A tyrosine stands on a short helix of the target, a phage protein from Bacteroidota, in a patch otherwise rich in lysine and threonine. A 92-residue helical minibinder lies across this helix and the loop leading into it. The effects reported here, like the structures behind them, come from computation: they are plausible predictions that no experiment has checked.

Target sequence: MPQILTQKEVTDLLGSKVGRRRKAIFFGKEIESLKKGEGLLITHKEWKDTTKLKTKPSTYYYNKYNKDSKNKILSIASVVDDYLLTKMV

Starting binder sequence: SNLSEGDLQFIRIAFNDFADDYPGASPEDLARIRALLPRVYRRLARKYGITPNASDEAQIEFMQSFQERMERMLKIIEAGGDPGAEADADDQ

Co-folded model of the target and the binder:
Amino acid sequence: MPQILTQKEVTDLLGSKVGRRRKAIFFGKEIESLKKGEGLLITHKEWKDTTKLKTKPSTYYYNKYNKDSKNKILSIASVVDDYLLTKMV
Amino acid sequence: SNLSEGDLQFIRIAFNDFADDYPGASPEDLARIRALLPRVYRRLARKYGITPNASDEAQIEFMQSFQERMERMLKIIEAGGDPGAEADADDQ
């Protein structure tokens, strides 16, 4: 049976294939919502449980945001039991 | 062939993150691993098709494989083996 989709469902389906680079980044919505100078605090446990990665945030976000950028987009620091992601632009 | 400055910086960051998890590893052993990482990077980037347009899944698999390769090289060194053979391994 063919399906009739709402406008929203069509937009969501198309967005999942075309404009999803930011959607696929872990904590991407939270990072996008940051203003310059604001930070996101993520525990080591939250990182491991959410991403399932052996890779740490500094390596991951360098690859996603900073690798070929002349301007640093995100600064990552380890602070005790947490990672602090600071928006730089 | 040549790695960009961005590629080299990735290697530096990833190596430092790895080394932080193995404080008991000797500096000599870590230096042997570090010297092989440009070769590891080139092989894995080719394997996973790492370009500016690479999929998020390919990039995640690349990063996880890079980390796992460093871990295996350390285990090989500690067992008295040749980490260069692991750096050259293509299959799996």

The tyrosine is Y62. From the binder's first helix, Q9, F10 and I13 rest against it and the G6 backbone forms a hydrogen bond to it. Farther along that helix, D17 hydrogen-bonds to target K56, S58 and T59. From the binder's third helix, M63 nestles against target T55, Y60 and N63, while Q64 and Q67 lie along the loop. Binder D7, D21, D56 and E71 form salt bridges with target K67, K56, K64 and K54, respectively. Each candidate mutates the binder and is compared with the parent sequence, the best design up to that point.

The first candidate combines F10V and D21P, and predicted affinity decreases. In the parent sequence, F10 covers target T59, Y62 and N63, and D21 pairs with target K56. Valine offers less surface, while proline removes the charge and tends to disrupt helices. No reliable complex emerges, and either mutation could be responsible.

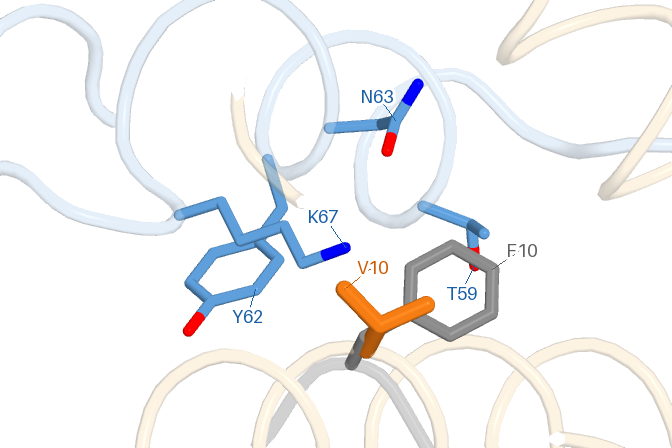
F10V laid onto the parent pose near target T59, Y62, N63 and K67, with the old side chain gray, the new one orange and target residues blue. Only one of the repeated predictions is pictured each time, with dashes for its possible hydrogen bonds; the text goes by what most predictions agree on, which may be fewer bonds.

With Q9S, the modelled interaction is essentially unchanged. Serine still touches target Y62, as glutamine does, which suggests that this first-helix contact does not need a long side chain. The parent sequence stays.

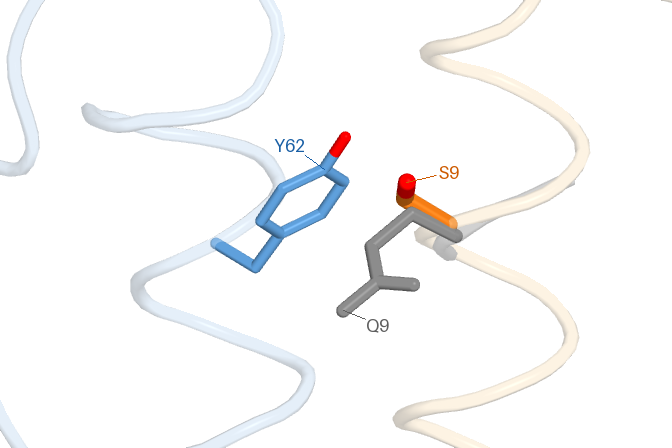
Q9S beside target Y62.

G6E together with Q64H weakens the modelled interaction. Binder G6 approaches target Y62 through its backbone, and Q64 lies against L53 in the target loop. A glutamate might crowd the first contact, or a histidine ring might fit the second poorly, but the candidate's placement is too uncertain to tell.

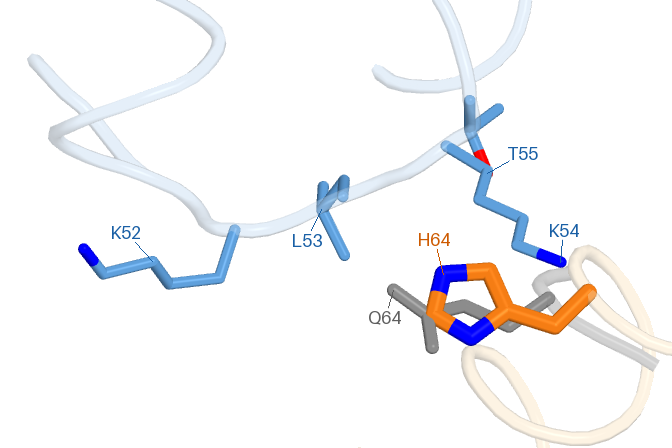
Q64H with target K52, L53, K54 and T55.

Predicted affinity falls sharply for F10P with D17E, and the model cannot settle on a binding mode. Proline removes the aromatic ring facing target Y62 and may distort the binder's first helix. Glutamate keeps the charge of D17 but extends it by a methylene, possibly overshooting the target's S58 and T59.

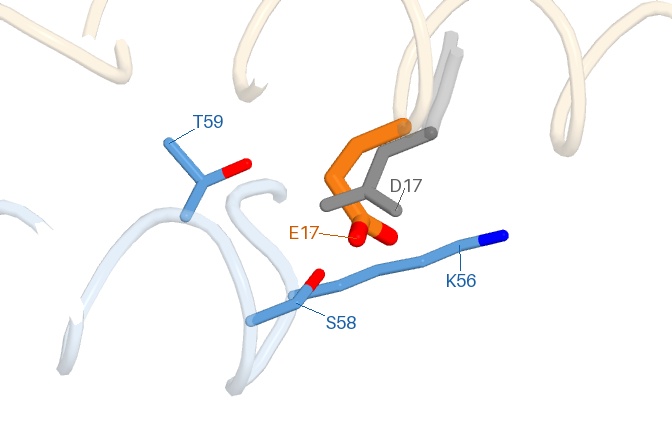
D17E overlaid on the parent pose, near target K56, S58 and T59.

Pairing E5N with D56E makes the modelled interaction much weaker. Binder E5 has no lasting contact with the target, whereas D56, in the third helix, forms a salt bridge with target K64. Glutamate could in principle do the same, so the original contacts do not readily explain the loss, and there is no dependable new pose to inspect.

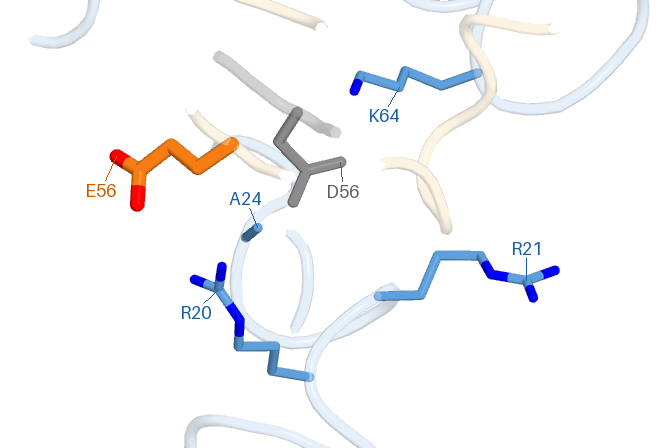
D56E superimposed on the parent pose, with target R20, R21, A24 and K64.

A14I and D17G together bring a large decrease in predicted affinity and leave the binder's placement unresolved. Binder A14 only grazes target T59, and isoleucine may be too bulky for that space. A helical turn away, glycine removes the carboxylate that bonds to target S58 and T59 and probably loosens the helix.

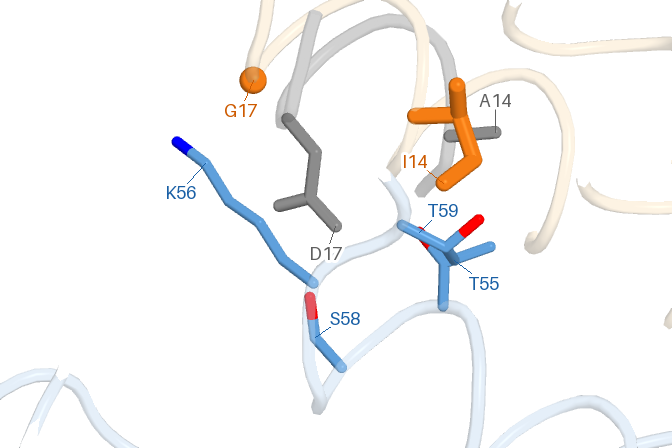
D17G and A14I laid onto the parent pose, near target T55, K56, S58 and T59.

For D21W with Q59Y, the modelled interaction gets far weaker. Large aromatic groups replace polar ones that have defined partners: binder D21 pairs with target K56, and binder Q59 hydrogen-bonds to target N63. Lost polar contacts and added bulk are both plausible causes, though no trustworthy complex is available to distinguish them.

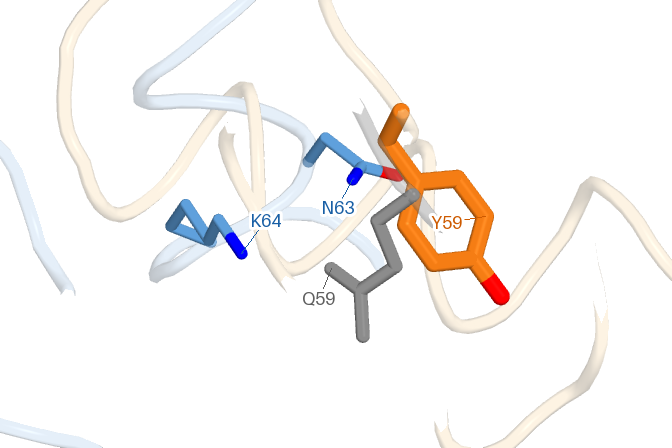
Q59Y overlaid on the parent pose, beside target N63 and K64.

D17S on its own decreases predicted affinity, and the pose becomes uncertain. The original aspartate lies against target K56 and hydrogen-bonds to S58 and T59 at the start of the target helix, where the helix dipole and exposed backbone NH groups generally favor an anion. Serine can form hydrogen bonds, but it probably lacks the reach and charge this site prefers.

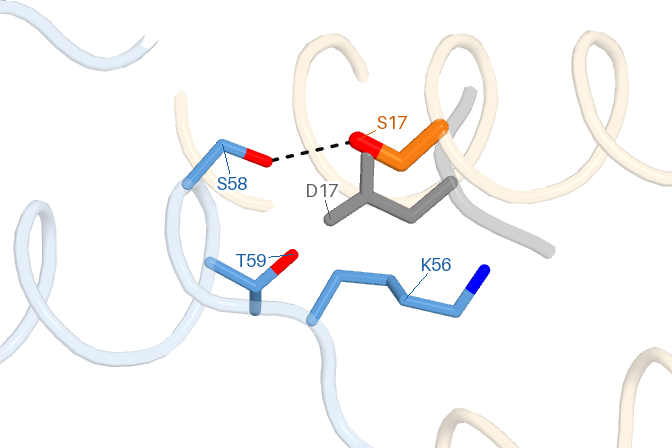
D17S with target K56, S58 and T59.

Q64E produces a large increase in predicted affinity. Where glutamine simply rests on target L53, glutamate lies against both L53 and K54 and forms hydrogen bonds to the backbone of K54 and T55 and to the T55 side chain. The residues are almost the same size, but a carboxylate accepts hydrogen bonds at both oxygens and carries a charge that complements this lysine-rich loop, which likely explains the gain. This candidate becomes the parent sequence, and in its model binder D17 bonds to the backbone and side chain of target T59 and no longer to S58.

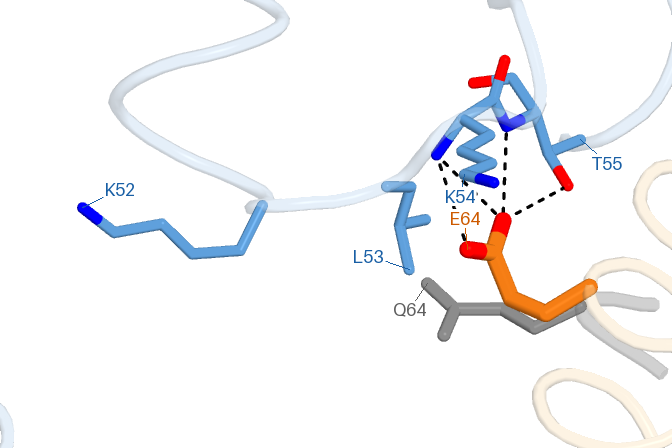
Q64E with target K52, L53, K54 and T55.

When G6F is combined with D17Q, the modelled interaction weakens greatly and no convincing pose remains. Phenylalanine adds a ring where the binder's backbone comes close to target Y62. Glutamine puts a longer, neutral group in place of the carboxylate that engages target T59. Both changes could disturb the seating of the first helix.

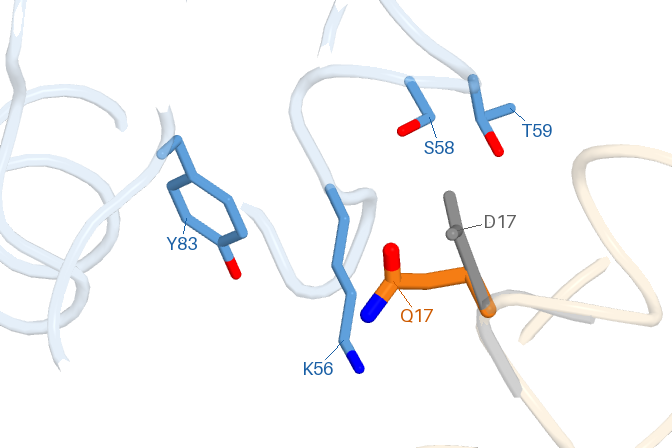
D17Q laid onto the parent pose, with target K56, S58, T59 and Y83.

S65A leaves predicted affinity about where it was. Although this third-helix position directly follows binder E64, neither serine nor alanine makes a persistent contact with the target. The mutation is not retained.

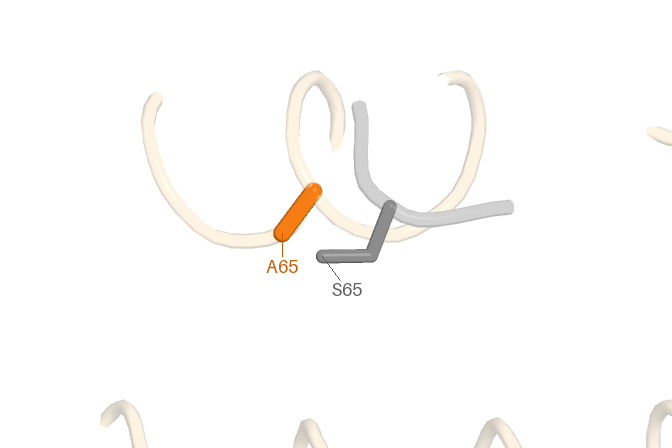
S65A, with no target residue near enough to be drawn.

The candidate carrying F10Y and D56V shows a steep drop in predicted affinity. Tyrosine keeps phenylalanine's contacts with target T59 and Y62, but valine gives up the salt bridge to target K64 and only brushes target K23. Binder D17 also loses its hydrogen bond to the T59 backbone. The missing salt bridge is a natural suspect, yet the added hydroxyl at position 10 could contribute by shifting the first helix.

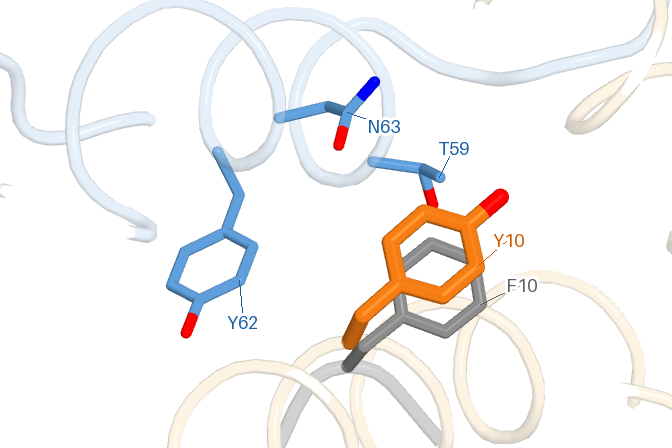
F10Y against target T59, Y62 and N63.

D17I with E64N makes the modelled interaction far weaker, with no well-defined complex. Isoleucine cannot supply the side-chain hydrogen bonds that binder D17 makes to target T59. Asparagine is neutral and shorter than binder E64, so it may fail to reach the backbone of target K54 and T55. The cost cannot be divided between the mutations.

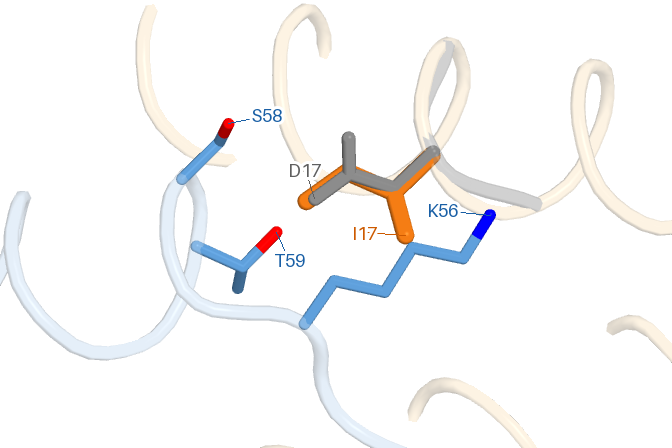
D17I superimposed on the parent pose, near target K56, S58 and T59.

With Q9E and Q67W, predicted affinity increases. Binder E9 stays against target Y62, much like the glutamine before it. In the third helix, Q67 touches only target K54, whereas W67 spans K54 and K56, and the neighboring binder residue E68 gains a salt bridge to K54. A broad indole suits the long hydrocarbon stems of lysines, making tryptophan a plausible source of the gain, although the added charge of E9 may also help on this basic surface. Both mutations pass into the parent sequence.

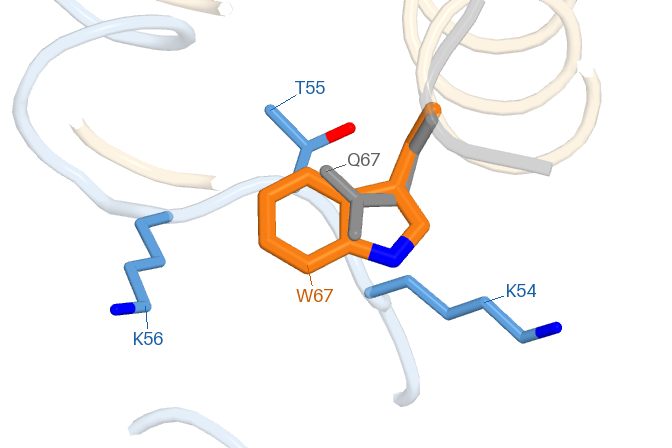
Q67W with target K54, T55 and K56.

E64Q, which restores the starting residue, weakens the modelled interaction. Glutamine keeps the packing against target L53 and K54 and a hydrogen bond to the K54 backbone, but the bonds to T55 disappear, as does the salt bridge from binder E68 to K54. Because the shape hardly changes, the comparison again points to the carboxylate as the useful feature. Glutamate stays.

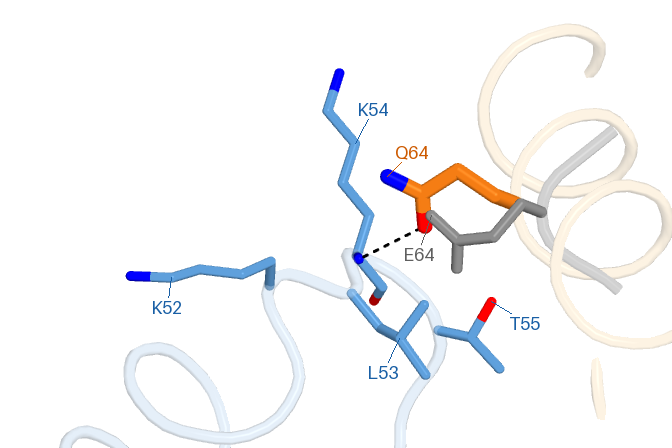
E64Q with target K52, L53, K54 and T55.

Predicted affinity decreases steeply for E9P plus D21N, and the model finds no secure placement. Binder position 9 touches target Y62 equally as glutamine, serine or glutamate, but proline lacks the backbone NH that a helix normally needs. Asparagine, meanwhile, removes the charge that pairs binder D21 with target K56. Either change might account for the result.

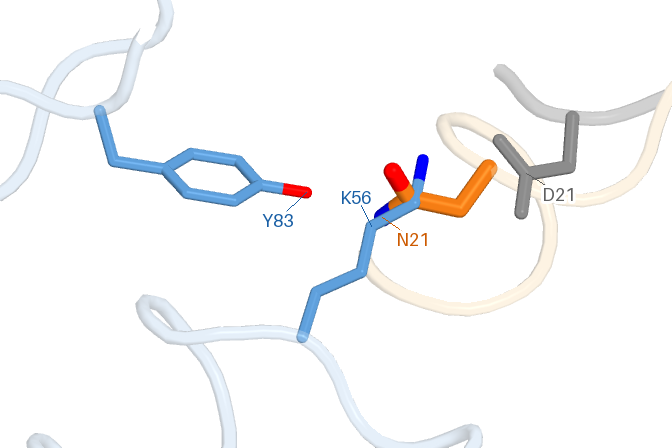
D21N overlaid on the parent pose, with target K56 and Y83.

D20N has no appreciable effect on the modelled interaction. Binder D20, in the first helix, makes only a glancing contact with target K56, and asparagine makes no consistent one. The hydrogen bond from the binder's D17 backbone to K56 also disappears, so neither it nor the charge at position 20 appears essential. The parent sequence is kept.

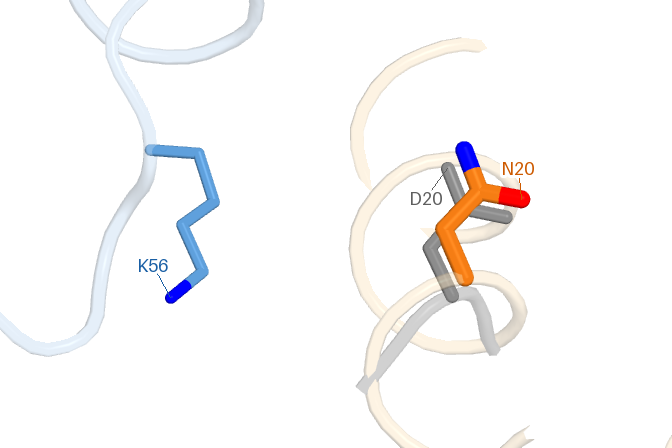
D20N near target K56.

The best design overall carries Q9E, Q64E and Q67W. Its interface is modelled with confidence, and its predicted affinity is far higher than that of the starting binder.

Final binder sequence: SNLSEGDLEFIRIAFNDFADDYPGASPEDLARIRALLPRVYRRLARKYGITPNASDEAQIEFMESFWERMERMLKIIEAGGDPGAEADADDQ

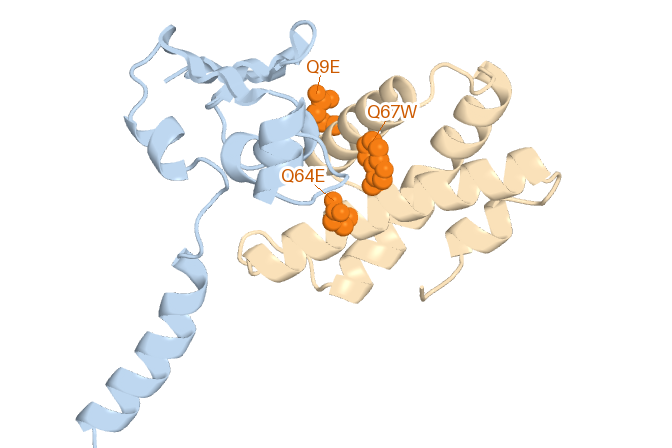
The final complex, with the target pale blue, the binder pale orange and the side chains that differ from the start as orange spheres.

For this target, the predictions favor well-placed carboxylates around a modest patch of nonpolar packing. The clearest preferences, each supported by a single mutation, are for glutamate at binder position 64, bonding to target K54 and T55, and aspartate at position 17, bonding to target T59. Binder F10, I13 and M63 cover the target helix around T59, Y60 and Y62, while Q59 and Y41 hydrogen-bond to target N63 and K67. Tryptophan at position 67 appears to suit the stems of target K54 and K56, though it is tested only together with E9. Around these contacts, binder D7, D21, D56, E68 and E71 pair with the target's lysines.

The predictions argue against trading the carboxylate at binder position 17 or 64 for a neutral group. With less certainty, because the mutations come in pairs, they also discourage proline in the first helix, larger residues at positions 6 and 14, and replacement of F10, D21, D56 or Q59, even by a close chemical relative where one is tried. Positions 9, 20 and 65 accept mild substitutions with little predicted effect. Negative charge appears most valuable where a side chain of the right length brings it directly to a hydrogen-bond donor or a lysine on the target.